Designing a minibinder against a type I restriction enzyme R protein domain

A methionine on one of the target's helices lay at the heart of this site, amid aromatic side chains, with strands to one side and charged residues around the rim. The target was the type I restriction enzyme R protein N-terminal domain-containing protein from Flavobacteriales, and the binder was a helical minibinder of 94 residues. All structures and binding outcomes here came from computation, and none was measured.

Target sequence: MRKLNLPLFDFKIKKEKEKNVIFDEIRKKWIILTPEEWVRQNFIKYILSKNYPKSLINCEKVFYINNIQKRYDIVVYNSSGETDILVECKSPKIKICNDHFDQVMRYNLELQSKNIIITNGLDHFYFYYDTNNKKYLQQKDLSIYTK

Starting binder: SYADRIRALQEELWRSFAAAATSEEERREAESLRRSSRRYGRGLDRGRADEAFLFLLMSAAFYEKRMGDRISPEARAFLRGLDDRYDAIERARQ

In the starting model, the binder's third helix laid L54, F55, L57, M58, A61 and F62 across a surface that included the target's F101, M105, F125, F127 and Y136. Its second helix made polar contacts with the target's K95, D99 and D102, and its fourth reached the target's K135. Each mutant was compared with the parent sequence, meaning the best design up to that point. All swaps were in the binder.

1. F53W was predicted to improve binding. The phenylalanine, in the third helix, had only grazed the target's K135 and Y136. Tryptophan lay against K135 and hydrogen-bonded to the backbone of Y136, although the binder's S59 lost its bond to the target's N98. The larger ring probably suited this strand because it offered both a broad face for the lysine's aliphatic stem and an NH donor for the backbone. This mutant became the parent sequence.

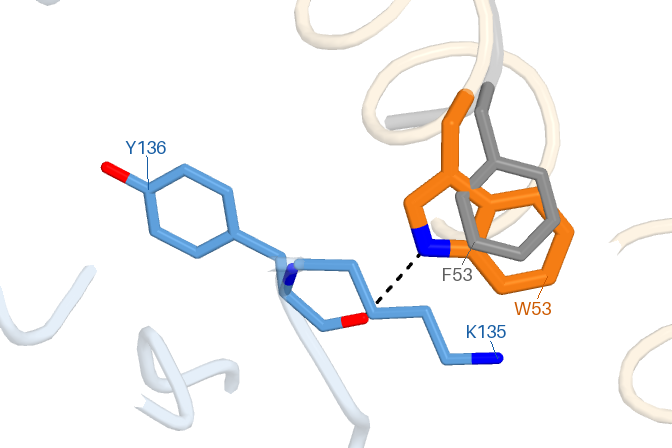
F53W beside the target's K135 and Y136, with the old side chain in gray, the new one in orange and target residues in blue. Each close-up shows one of several predicted models, with close polar atoms joined by dashes; only those that persist from model to model count as bonds in the text.

2. S36G/L54Q came out far behind in the prediction. Glycine in the second helix gave up the serine's hydrogen bond to the target's D102. Glutamine in the third helix still touched the target's M105 and Y136, as leucine had, and the bond from binder S59 to target N98 returned. An amide on a greasy surface could have been costly, as could a flexible glycine within a helix, but the pair did not reveal which mattered more. Both swaps were dropped.

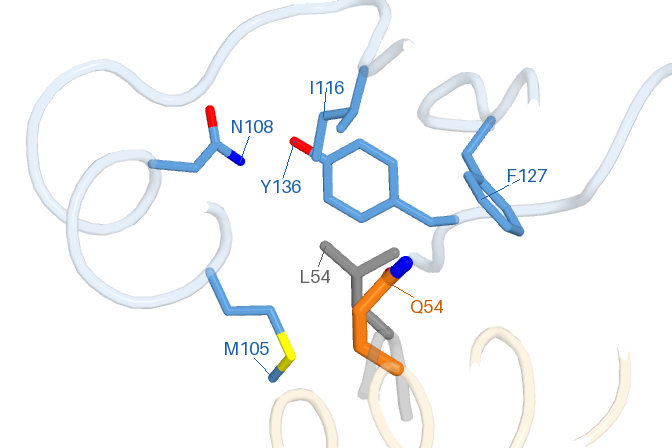
L54Q among the target's M105, N108, I116, F127 and Y136.

3. With E51M, predicted binding was essentially unchanged. The glutamate in the third helix had rested against the target's L109, and methionine reached M105 as well. Extra nonpolar contact here brought no clear benefit, perhaps because the position lay at the margin of the patch. The parent sequence stayed as it was.

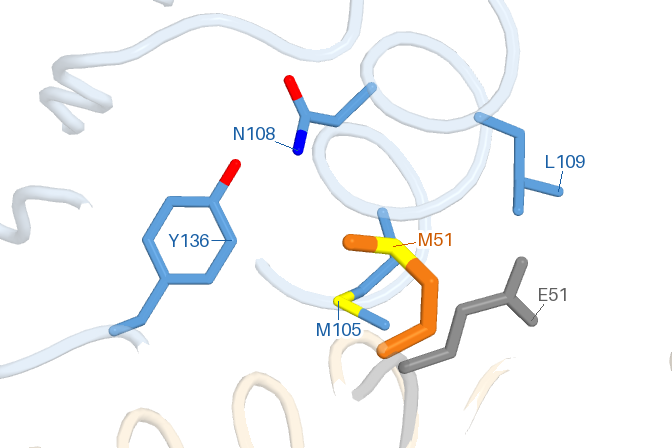
E51M near the target's M105, N108, L109 and Y136.

4. L57Q/F62W came out about level in the prediction. Both positions were in the third helix. Leucine 57 had nestled against the target's F127, Y136 and L137, whereas glutamine hydrogen-bonded to Q138 and the backbone of Y136. Phenylalanine 62 had touched the target's C97, N98 and F101, whereas tryptophan met F101 and F125 and bonded to the backbone of I96. Smaller contacts appeared nearby, but the salt bridge from binder K65 to target D123 disappeared. Gains and losses may have cancelled, and neither swap was kept.

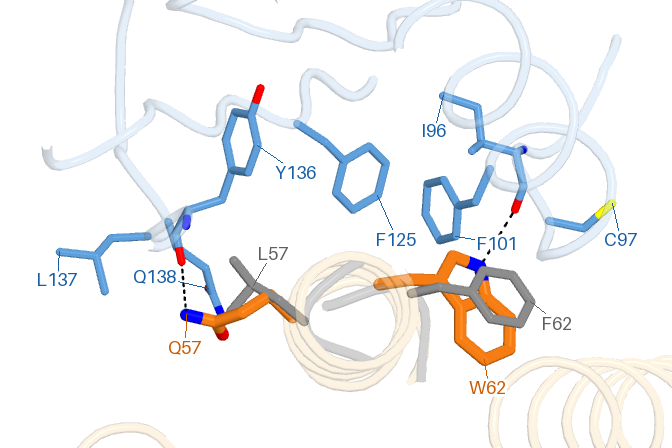
L57Q/F62W with the target's I96, C97, F101, F125, Y136, L137 and Q138.

5. L57M was predicted to impair binding. Methionine held on to the target's F127 but lost the leucine's contacts with Y136 and L137, while the binder's R66 came to rest against the target's K95. Being hydrophobic was apparently not enough. The branched leucine seemed to fit this strand surface better than a linear, flexible chain that added no hydrogen bonds in compensation. Leucine was retained.

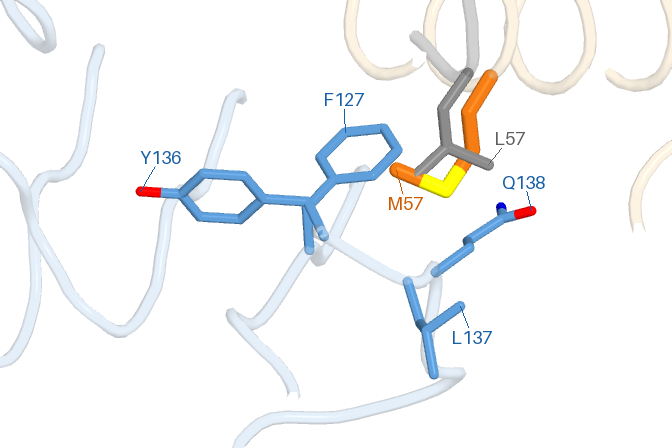
L57M against the target's F127, Y136, L137 and Q138.

6. S32A made no appreciable difference to predicted binding. The serine in the second helix had hydrogen-bonded to the target's D99, and alanine merely brushed N98. Elsewhere, the binder's E51 picked up contact with the target's M105. The lost bond was probably worth little, as is common where water can satisfy both partners. The swap was not carried forward.

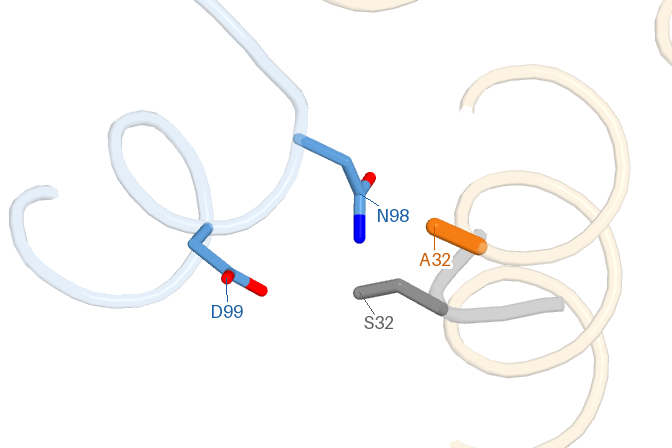
S32A beside the target's N98 and D99.

7. F62Y was predicted to bind about as well as the parent sequence. Tyrosine preserved the contacts with the target's C97 and F101, exchanged N98 for I96, and hydrogen-bonded to the I96 backbone. The target's loop evidently had room for a hydroxyl, but the new bond may only have repaid the cost of stripping water from it. Phenylalanine stayed.

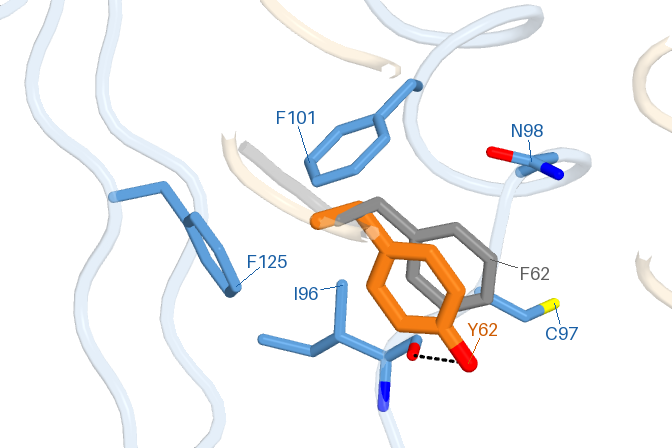
F62Y among the target's I96, C97, N98, F101 and F125.

8. L57Y was predicted to bind far worse. Where leucine had sat snugly against the target's F127, Y136 and L137, tyrosine only skimmed F127, K135 and Y136. The neighbouring binder residue M58 also lost touch with the target's I116. The long, rigid ring probably could not settle into the leucine's space without disturbing the fit of the third helix. The mutant was discarded.

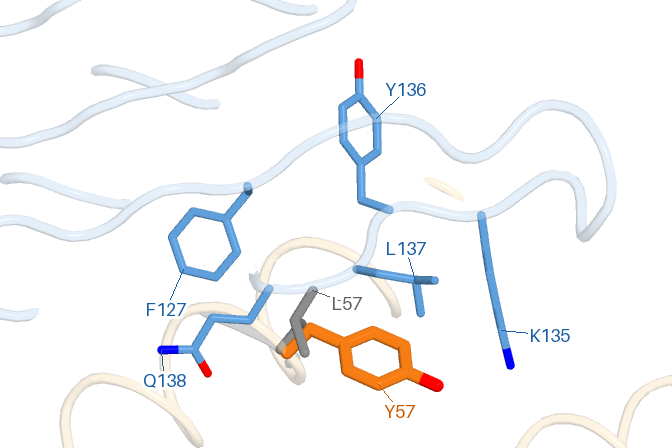
L57Y with the target's F127, K135, Y136, L137 and Q138.

9. D83S came out ahead in the prediction. The aspartate in the fourth helix had formed a salt bridge with the target's K135 in the starting model, but in the parent sequence it scarcely reached K135 or L137. Serine hydrogen-bonded to K135 through both side chain and backbone. Farther away, the binder's R46 and R48 gained hydrogen bonds to the target's Q112. A small neutral residue may have let the lysine approach more closely than a poorly engaged carboxylate had. D83S joined F53W in the parent sequence.

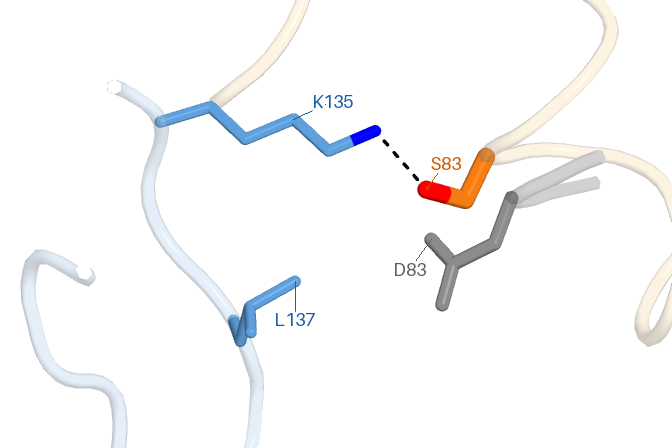
D83S beside the target's K135 and L137.

10. L33F/R46S left predicted binding about the same. In the second helix, phenylalanine 33 made only glancing contact with the target's N98, just as leucine had. Serine 46 lost the arginine's backbone hydrogen bond to the target's Q112. The binder's R48 also lost a bond to Q112, and S32 and S36 lost theirs to the target's N98. That these could go without a clear penalty suggested that they contributed little. Neither swap was adopted.

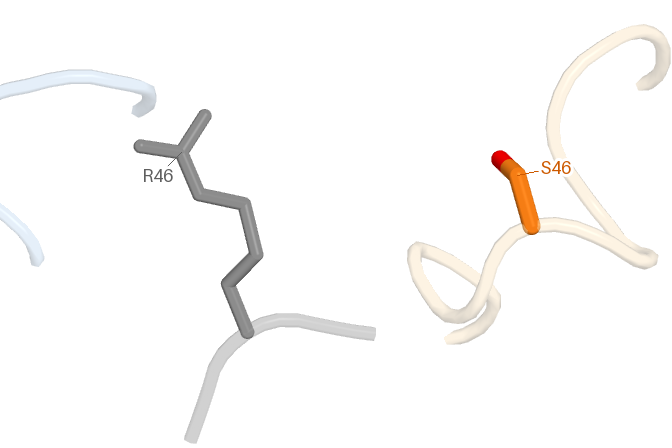
R46S, with the old binder laid onto the new pose and no target residue close enough to be drawn.

11. After F62L, predicted binding was again little changed. Leucine touched the target's C97 and F101, as phenylalanine had. Binder R66 gained a bond to the target's I96 backbone and L33 met N98, while binder S32 lost its bond to N98 and L54 lost contact with I116. Together with the tyrosine and tryptophan mutants, this suggested that position 62 accepted a range of sizeable hydrophobic side chains, aromatic or not. The parent sequence was kept.

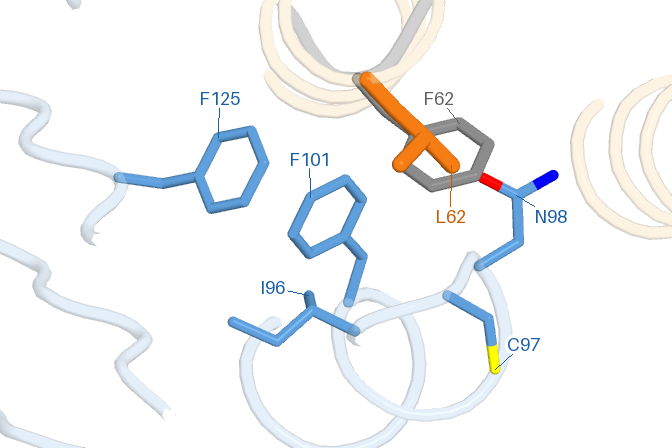
F62L among the target's I96, C97, N98, F101 and F125.

12. F55K/L57Y was predicted to impair binding severely. Lysine 55 kept the phenylalanine's contact with the target's M105, adding a hydrogen bond to N98 and a salt bridge to D102. This time tyrosine 57 matched the leucine's contacts with the target's F127, Y136 and L137 and also bonded to the Q138 backbone. However, binder Y40 lost its bond to target D102, and S32 and R46 lost backbone bonds to the target. The richer contacts at the swapped positions did not explain the outcome. Since L57Y alone had also fallen far behind, it was the likelier culprit, and the lysine's own effect remained unclear. Both were dropped.

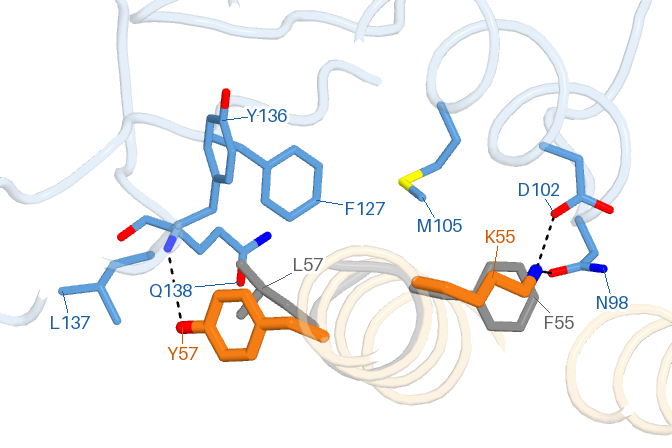
F55K/L57Y with the target's N98, D102, M105, F127, Y136, L137 and Q138.

13. Q10L/E25D was predicted to bind better. Position 10, in the first helix, had no lasting contact with the target before or after. In the second helix, the shorter aspartate gave up the glutamate's salt bridge to the target's K95. Binder M58 newly reached the target's I118 and L33 met N98, while S32, R46 and R48 lost backbone bonds to the target. The contacts offered no clear explanation, though a subtle shift in how the helices sat was possible. Neither swap could be credited separately, and both entered the parent sequence.

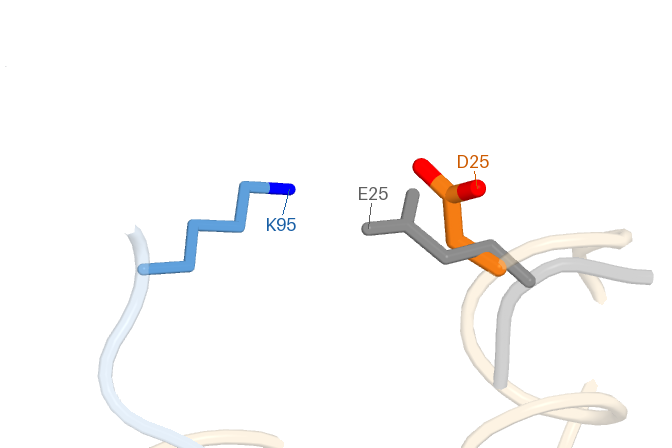
E25D with the target's K95.

14. With S32Q/L54K, predicted binding was greatly reduced. Glutamine 32 remained on the fringe, grazing the target's C97 and D99 where serine had grazed N98 and D99. Lysine 54 took the leucine's place against the target's M105 and Y136. Binder D25 gained a salt bridge to target K95, while binder Y86 lost contact with target K135. Burying a charge at position 54 was the more plausible cause, echoing the mutant containing L54Q, although neither swap at 54 was tested alone. This pair was set aside.

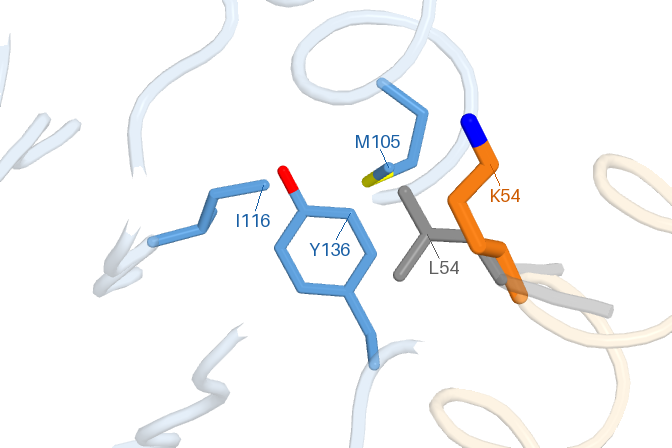
L54K against the target's M105, I116 and Y136.

15. L54M came out roughly even in the prediction. Methionine kept the contacts with the target's M105 and Y136 and extended to F101. Neighbouring contacts were reshuffled: binder Y40 and F55 gained the target's F101, for example, while M58 lost I118. Unlike the mutants with glutamine or lysine here, this one held its ground, consistent with a need for a nonpolar side chain. Leucine remained.

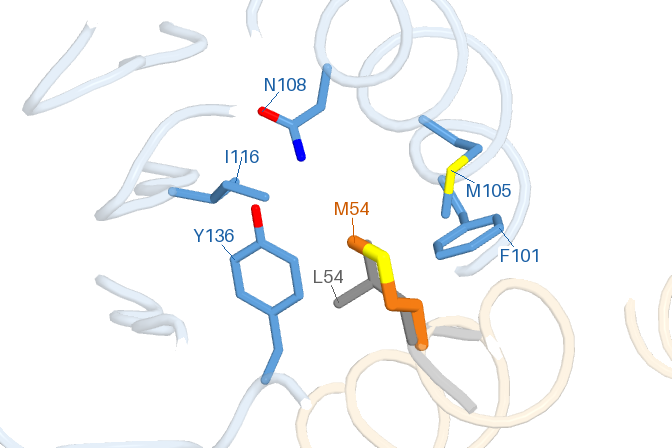
L54M among the target's F101, M105, N108, I116 and Y136.

The best design overall carried Q10L/E25D/F53W/D83S. It was predicted to bind far better than the starting binder, and its interface was modelled with confidence.

Final binder: SYADRIRALLEELWRSFAAAATSEDERREAESLRRSSRRYGRGLDRGRADEAWLFLLMSAAFYEKRMGDRISPEARAFLRGLSDRYDAIERARQ

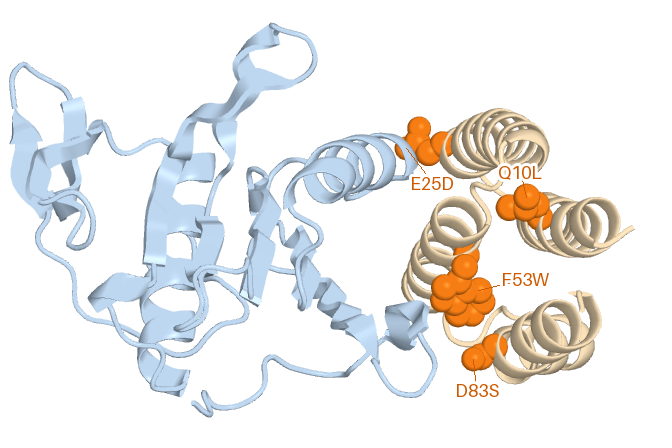
The whole final complex, with the target in pale blue, the binder in pale orange and side chains that differ from the start as orange spheres.

The predictions favored a binder whose third helix covered the target's hydrophobic patch with well-fitted nonpolar side chains. Leucine or methionine suited position 54, against the target's M105 and Y136, and leucine suited 57, against F127, Y136 and L137. Position 62 accepted leucine or an aromatic ring beside the target's F101. Binder M58 reached across the target's F101, M105, I116, I118 and F127, flanked by F55 and A61, though none of those binder residues was varied alone.

At the strand bearing the target's K135 and Y136, the predictions favored tryptophan at binder position 53 and a small hydrogen-bonding serine at 83, alongside Y86 and D87. Binder R39 and Y40 paired with target D102, and binder K65 with target D123, while the bonds to the target's K95, D99 and Q112 appeared dispensable. The predictions argued against tyrosine or methionine at 57 and, less directly, against polar or charged side chains at 54.